# Refining a helical minibinder against a peptidase C39-like domain

The target is a peptidase C39-like domain-containing protein from Gammaproteobacteria.

Target sequence: MPLKQAGECTCWAAAAAMMLSAKYGVPYTELSAADAAGTSYVTRVNAKIPGEQCENQGLPGDEVDAFAKAIGLAVNPINNPTLARWRQMLSKGPVWAGIALQDGNTKWFAHIIVVTSMSNTDGVNPDVTYADPSDGSFHTIMFDRLETVIENVPELWDSKTKLPTQFLYWP

Starting sequence of the 80-residue binder: SKEYKESLIAQKEALRLERAVYRKAARVYLDEVEAIQDSGDKSGKAKKQIKADQKKINAFTAEKQKVDAKMDVLYAKLDQ

A model of the two together, with the target as the first chain:
Amino acid sequence: MPLKQAGECTCWAAAAAMMLSAKYGVPYTELSAADAAGTSYVTRVNAKIPGEQCENQGLPGDEVDAFAKAIGLAVNPINNPTLARWRQMLSKGPVWAGIALQDGNTKWFAHIIVVTSMSNTDGVNPDVTYADPSDGSFHTIMFDRLETVIENVPELWDSKTKLPTQFLYWP
Amino acid sequence: SKEYKESLIAQKEALRLERAVYRKAARVYLDEVEAIQDSGDKSGKAKKQIKADQKKINAFTAEKQKVDAKMDVLYAKLDQ
Repeated sequence: MPLKQAGECTCWAAAAAMMLSAKYGVPYTELSAADAAGTSYVTRVNAKIPGEQCENQGLPGDEVDAFAKAIGLAVNPINNPTLARWRQMLSKGPVWAGIALQDGNTKWFAHIIVVTSMSNTDGVNPDVTYADPSDGSFHTIMFDRLETVIENVPELWDSKTKLPTQFLYWP
Repeated sequence: SKEYKESLIAQKEALRLERAVYRKAARVYLDEVEAIQDSGDKSGKAKKQIKADQKKINAFTAEKQKVDAKMDVLYAKLDQ
């Protein structure tokens, strides 16, 4: 079931909750998902933030690998997995996907969605269904549209910092 | 070996960039097909244009698939 993020910068906690709920067959909240990872993540999901920055509430890109390990998720080492790699990961459960969306023509923001399925087709551009924490809903788009928002991350990322891990999946 | 895995990652990044070229090239013609379909134009000229665009889409998709096959080999090696 899709879960709407409770805070402006808690998409990571909602995504983790959806990943854990699917794996273990019981409902997780942002708080219980963060608790599964550790106390510092509980503090983070509850943090108040001023204005336009997610510093205290968001999950920093350089903490994604540690967070994944804490809740048992595997890290996919390459941005923009192939269709075959997507089907391999999805055969084990939903997939956490880091994306970047543009806000008009001026700025972009990082976001996390949970990809749940692809349509069964022999074609190379299947429909992909994902849960979006921003609205707590399922969305279905063509695969090449998903690839666009995935590729936005390495294309728009600040070169001063290491490119964050984009994809987590159940091993 | 750390050096071996780093070499595989570098190879995959080069292939990722190449596949993005083909994906973007195909997207240009997909956008044109979608625009024609959204307009409701069912004329013979529109149908001919969609057919020509689909041929371009198929050609770029085939090139992307060749790159994806190479990337999948590298994924298998990295999983070891």

Two binder helices cover the site. Helix 1 faces a largely acidic surface, where binder R19, R23, K24 and R27 form salt bridges with target E147, E151, E155 and D144, respectively. Binder D31 and E34 pair with the target's R145. Helix 2 lies against the target loops bearing I78, T82 and V124, and reaches target R85. All structures and binding changes here are computed by a model that evaluates predicted interfaces, and none is measured.

Candidate 1. With L30D and D79Y, predicted affinity is far lower than for the starting design. The model cannot place this binder reliably, so only the old contacts offer clues. D79Y removes a salt bridge to target R85, while L30D puts a negative charge near target D144. Either could be costly.

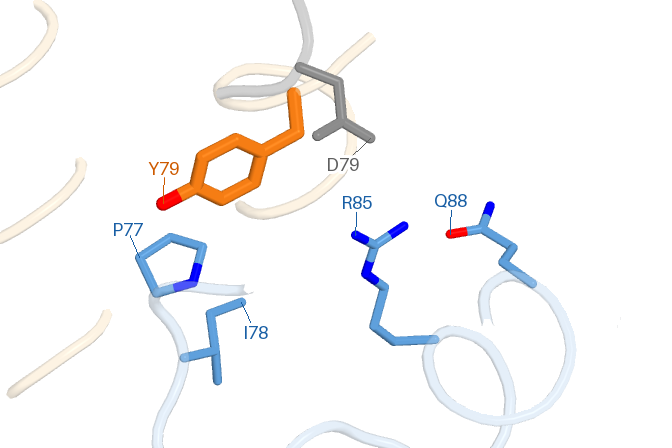
D79Y near target R85 and Q88, with the old side chain in gray, the new one in orange and target residues in blue. Throughout, dashed lines are the polar contacts of just the one model drawn; only those that persist from model to model count as bonds in the text.

Candidate 2. D31N and D72E are predicted to impair binding severely, and the binder's position becomes uncertain. Both mutations look conservative, but asparagine lacks the charge that pairs binder D31 with target R145. The longer glutamate may also fit poorly where binder D72 hydrogen-bonds to target T82.

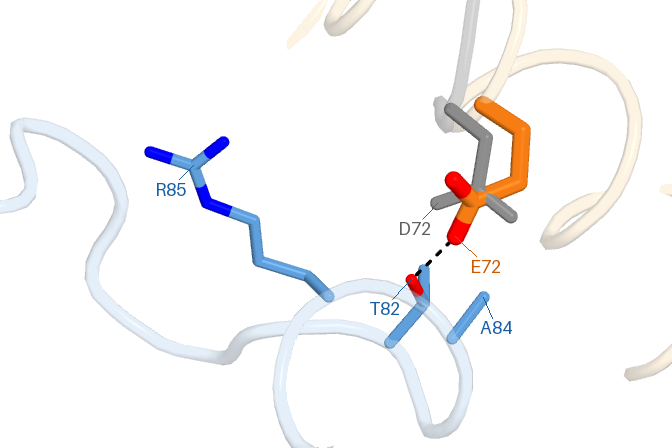
D72E beside target T82, A84 and R85.

Candidate 3. Combining R27K with L30Y gives a design that ranks far lower and has no dependable structure for its complex. Lysine keeps the positive charge but lacks arginine's broad guanidinium group, which may matter for the salt bridge to target D144. Tyrosine adds bulk where leucine only grazes that same residue.

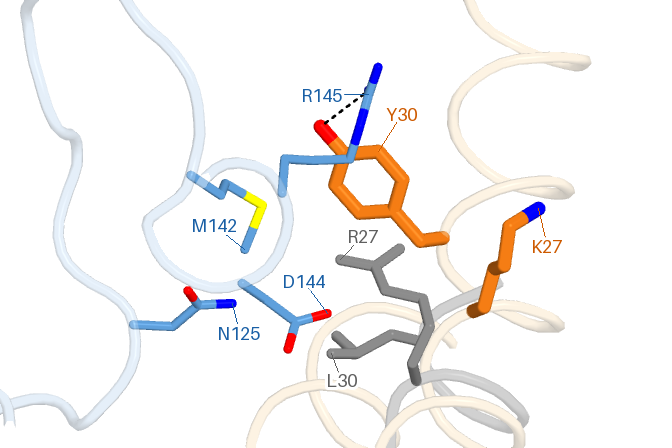
R27K and L30Y with target N125, M142, D144 and R145.

Candidate 4. L78K and D79I, at the end of helix 2, make predicted affinity much lower. No clear binding arrangement emerges. Binder L78 originally just brushes target P77, whereas binder D79 pairs with target R85. Losing that pair is a plausible cause shared with candidate 1, though neither isolates it.

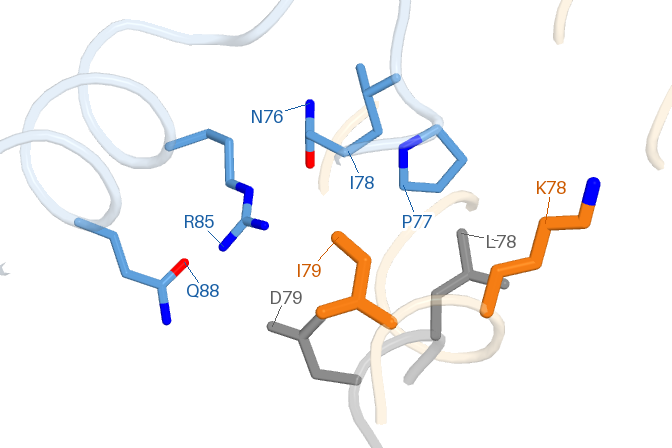
L78K and D79I near target P77, I78 and R85.

Candidate 5. The pair R27Y and M71Q ranks far lower than the start, leaving the new contacts unresolved. Tyrosine cannot reproduce the salt bridge to target D144, and glutamine puts a polar amide where methionine rests against target T82. Both helices may therefore lose support.

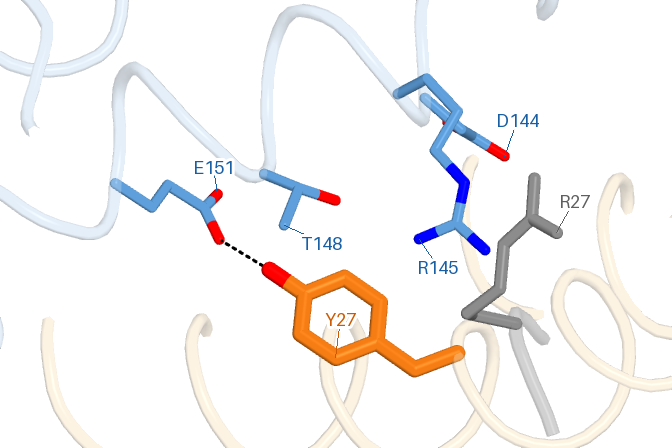
R27Y with target D144, R145, T148 and E151.

Candidate 6. A20E together with R27D is predicted to impair binding. The modelled placement is unreliable, but repulsion is a reasonable inference. One new carboxylate replaces an alanine near target E151, and the other replaces the positive partner of target D144.

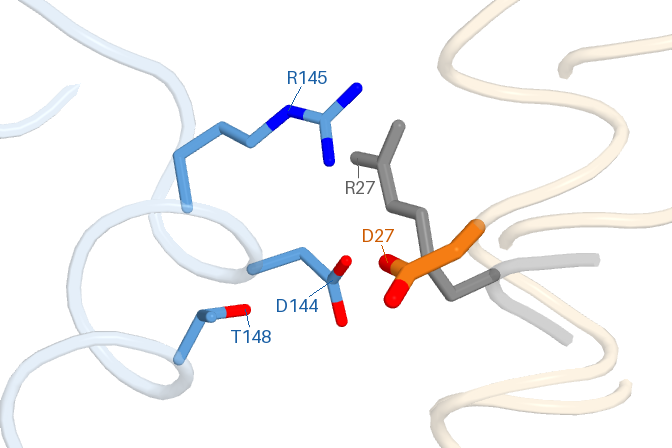
R27D beside target D144, R145 and T148.

Candidate 7. For R19H and R27S, predicted affinity is lower, again without a trustworthy complex. Binder R19 normally hydrogen-bonds to target N80 and pairs with target E147, while binder R27 pairs with target D144. Histidine and serine, shorter and largely uncharged, probably cannot maintain these links.

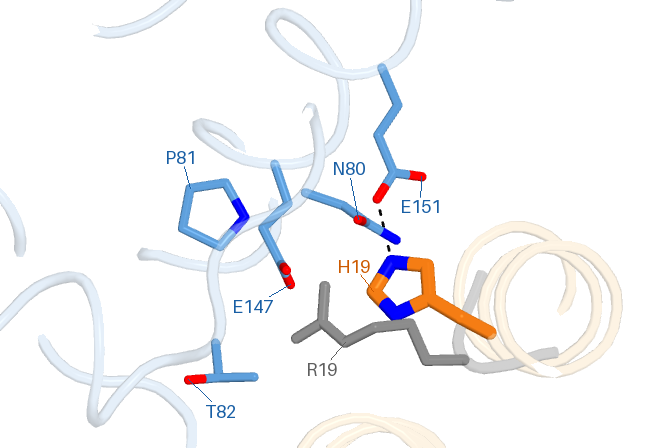
R19H among target N80, P81, E147 and E151.

Candidate 8. R27M with T61Y leaves predicted affinity essentially unchanged. Methionine gives up the salt bridge but lies against target D144 and R145. Tyrosine retains threonine's contact with target V124, reaches target N125 and hydrogen-bonds to target D144, which also gains a salt bridge from binder K64. These additions may offset the missing arginine. The starting design remains the running best.

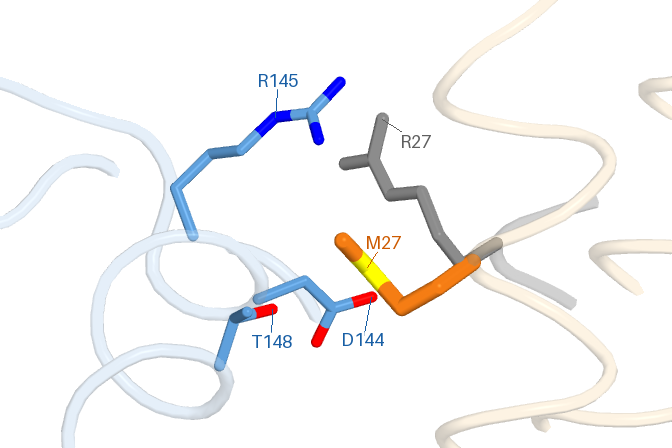
R27M with target D144, R145 and T148.

Candidate 9. Introducing K24Y and T61A is predicted to impair binding greatly, and the model finds no convincing placement. The first mutation removes a salt bridge to target E155, and the second shortens a side chain that touches target V124. Their effects cannot be separated here.

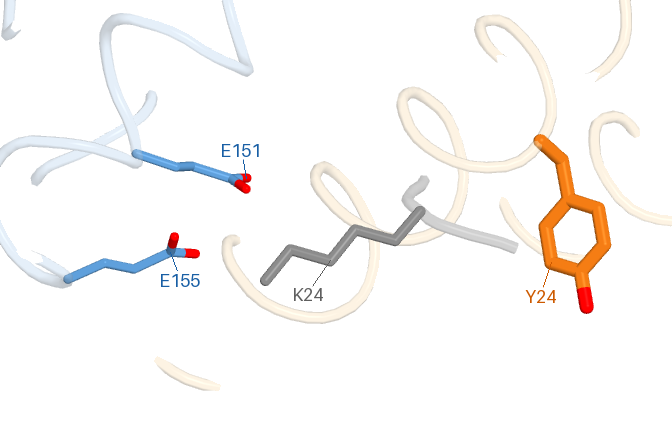
K24Y near target E151 and E155, with the variant superimposed on the earlier design's pose.

Candidate 10. K12L and K64Y are predicted to improve binding. Like the lysine before it, leucine sits against target I78, and its nonpolar side chain may suit that neighbor better. Tyrosine loses the salt bridge to target E147 and makes no persistent contact, while binder Y75 loses its hydrogen bond to target N76. The contacts alone therefore do not explain the gain. Both mutations are carried forward in the new running best.

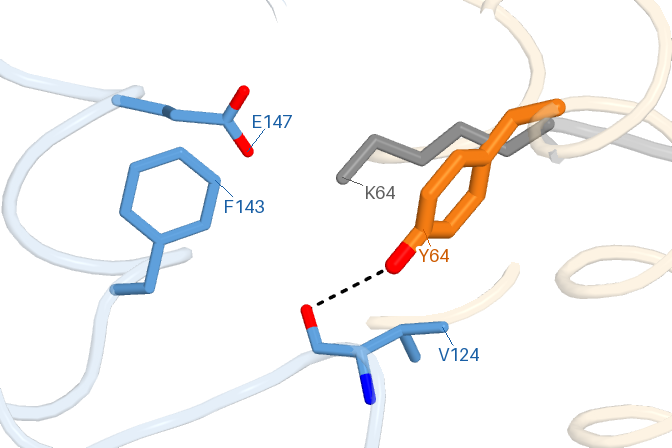
K64Y near target V124, F143 and E147.

Candidate 11. When L30R and T61A are added, predicted affinity is higher. Where leucine scarcely reaches target D144, arginine forms a salt bridge and also contacts target N125. Alanine largely withdraws from target V124. Elsewhere, binder Y64 settles against target E147 and binder D68 hydrogen-bonds to the backbone of target L83, although hydrogen bonds to target N80 and Q88 disappear. The new charge pair is a likely contributor, consistent with the poor showing of aspartate and tyrosine at binder position 30, but it is not tested alone. This design becomes the running best.

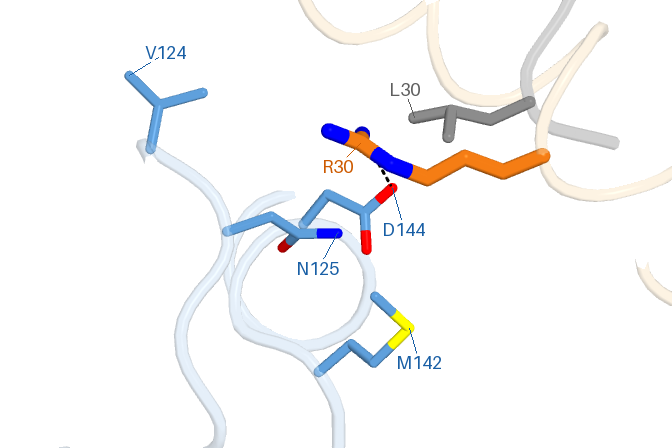
L30R with target V124, N125, M142 and D144.

Candidate 12. A design carrying R16F and K24R ranks far lower than candidate 11. Phenylalanine lies against target I78, N79, N80 and L163, but forfeits arginine's salt bridge to target E151 and its contact with target P154. Binder R24, though still positive, fails to keep the pairing with target E155. The added nonpolar contact apparently does not repay these losses.

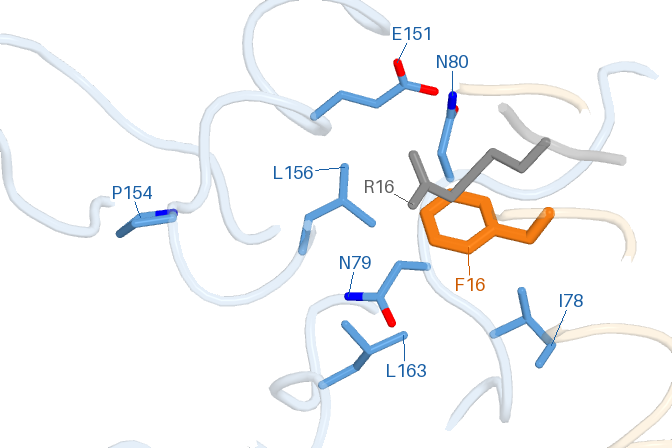
R16F among target I78, N79, N80, E151, P154 and L163.

Candidate 13. With R27H and A59P, predicted affinity is lower. Histidine makes a hydrogen bond to target D144 in place of a salt bridge, and binder R23 trades its pairing with target E151 for one with target D144. Binder position 59 has no lasting target contact in either design, but proline lacks a backbone amide hydrogen and could destabilize helix 2.

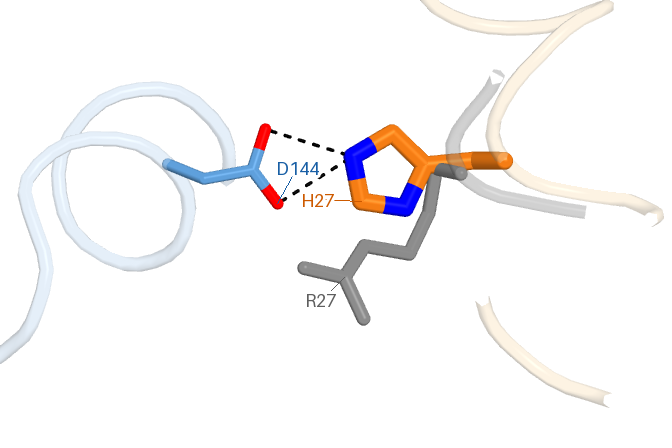
R27H beside target D144, with the old binder superimposed on the new pose.

Candidate 14. R30F and L78M are predicted to impair binding sharply. Phenylalanine loses both the salt bridge to target D144 and the contact with target N125, and binder R19 and R23 also shed interactions. Methionine meets target P77 more fully than leucine does, seemingly without compensating. The result again suggests that binder position 30 benefits from a positive charge.

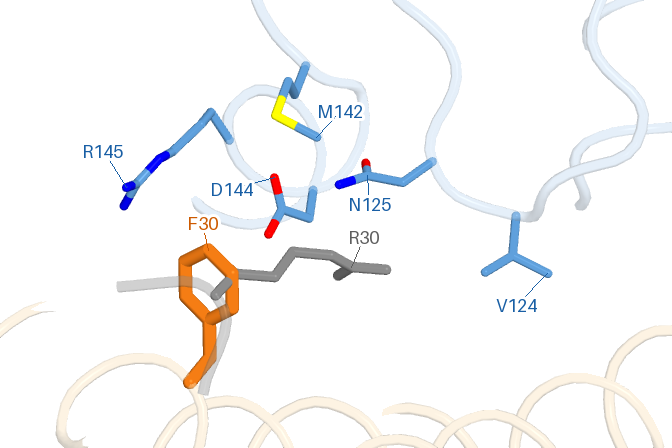
R30F near target N125, M142, D144 and R145.

Candidate 15. The combination of L12W and D68E ranks higher than candidate 11. Tryptophan keeps the contact with target I78 and adds a hydrogen bond to the backbone of target N79, which a leucine side chain cannot offer. Glutamate preserves aspartate's contact with target T82 and its hydrogen bond to the backbone of target L83, and now also rests against that leucine. Binder R19 gains a salt bridge to target E151, while binder K24 loses its own to target E155. Either larger side chain may improve the fit to the target loop, and both enter the running best.

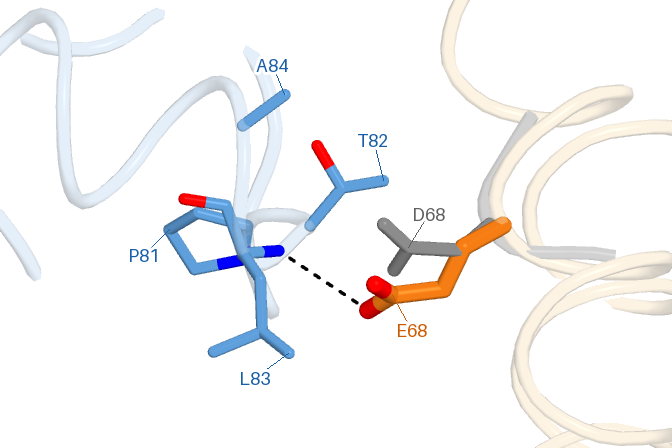
D68E with target P81, T82, L83 and A84.

Candidate 16. After R23H and R27K, predicted affinity is far lower. Histidine hydrogen-bonds to target E147 and T148, but arginine's salt bridges to target E147 and E151 are gone. Lysine makes only glancing contact with target D144 and T148. As in candidate 3, retaining a positive charge may not be enough to stand in for arginine.

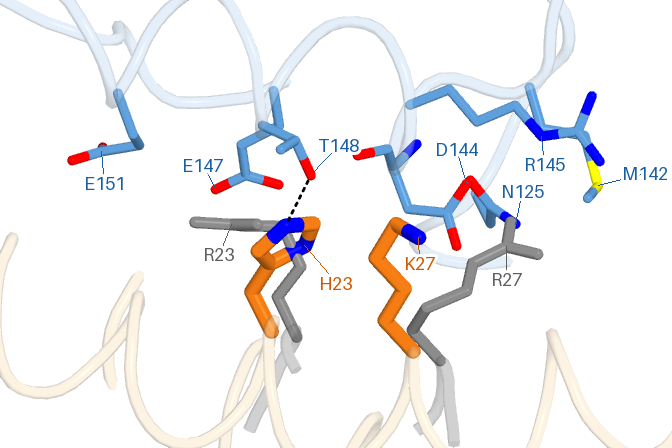
R23H and R27K facing target D144, R145, E147, T148 and E151.

The best design overall is candidate 15, which ranks far higher than the start and has a confidently predicted interface. It carries K12W, L30R, T61A, K64Y and D68E.

Final sequence: SKEYKESLIAQWEALRLERAVYRKAARVYRDEVEAIQDSGDKSGKAKKQIKADQKKINAFAAEYQKVEAKMDVLYAKLDQ

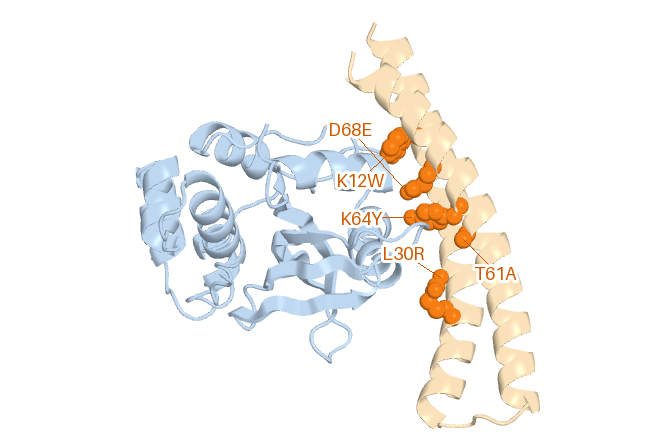
The final complex, with the target in pale blue, the binder in pale orange and side chains that differ from the start as orange spheres.

On helix 1, the predictions favor arginines at binder positions 16, 19, 23, 27 and 30, lining the acidic surface formed by target D144, E147 and E151. Acidic binder residues at 31 and 34 complement target R145. At binder position 12 they favor a hydrophobic side chain against target I78, with tryptophan also able to hydrogen-bond to the neighboring backbone.

On helix 2, the favored design uses binder Y64 to span target V124 and E147, binder E68, M71 and D72 to surround target T82, and binder Y75 to cover target P77, I78 and R85.

The predictions disfavor placing acids opposite the target's acidic helix, removing the charge at binder position 31 or 79, and putting proline within helix 2. They also disfavor replacing the interface arginines, even with lysine or histidine. The one tolerated replacement, R27M, comes with new partners for target D144. Because every candidate carries two mutations, these preferences for individual positions remain inferences.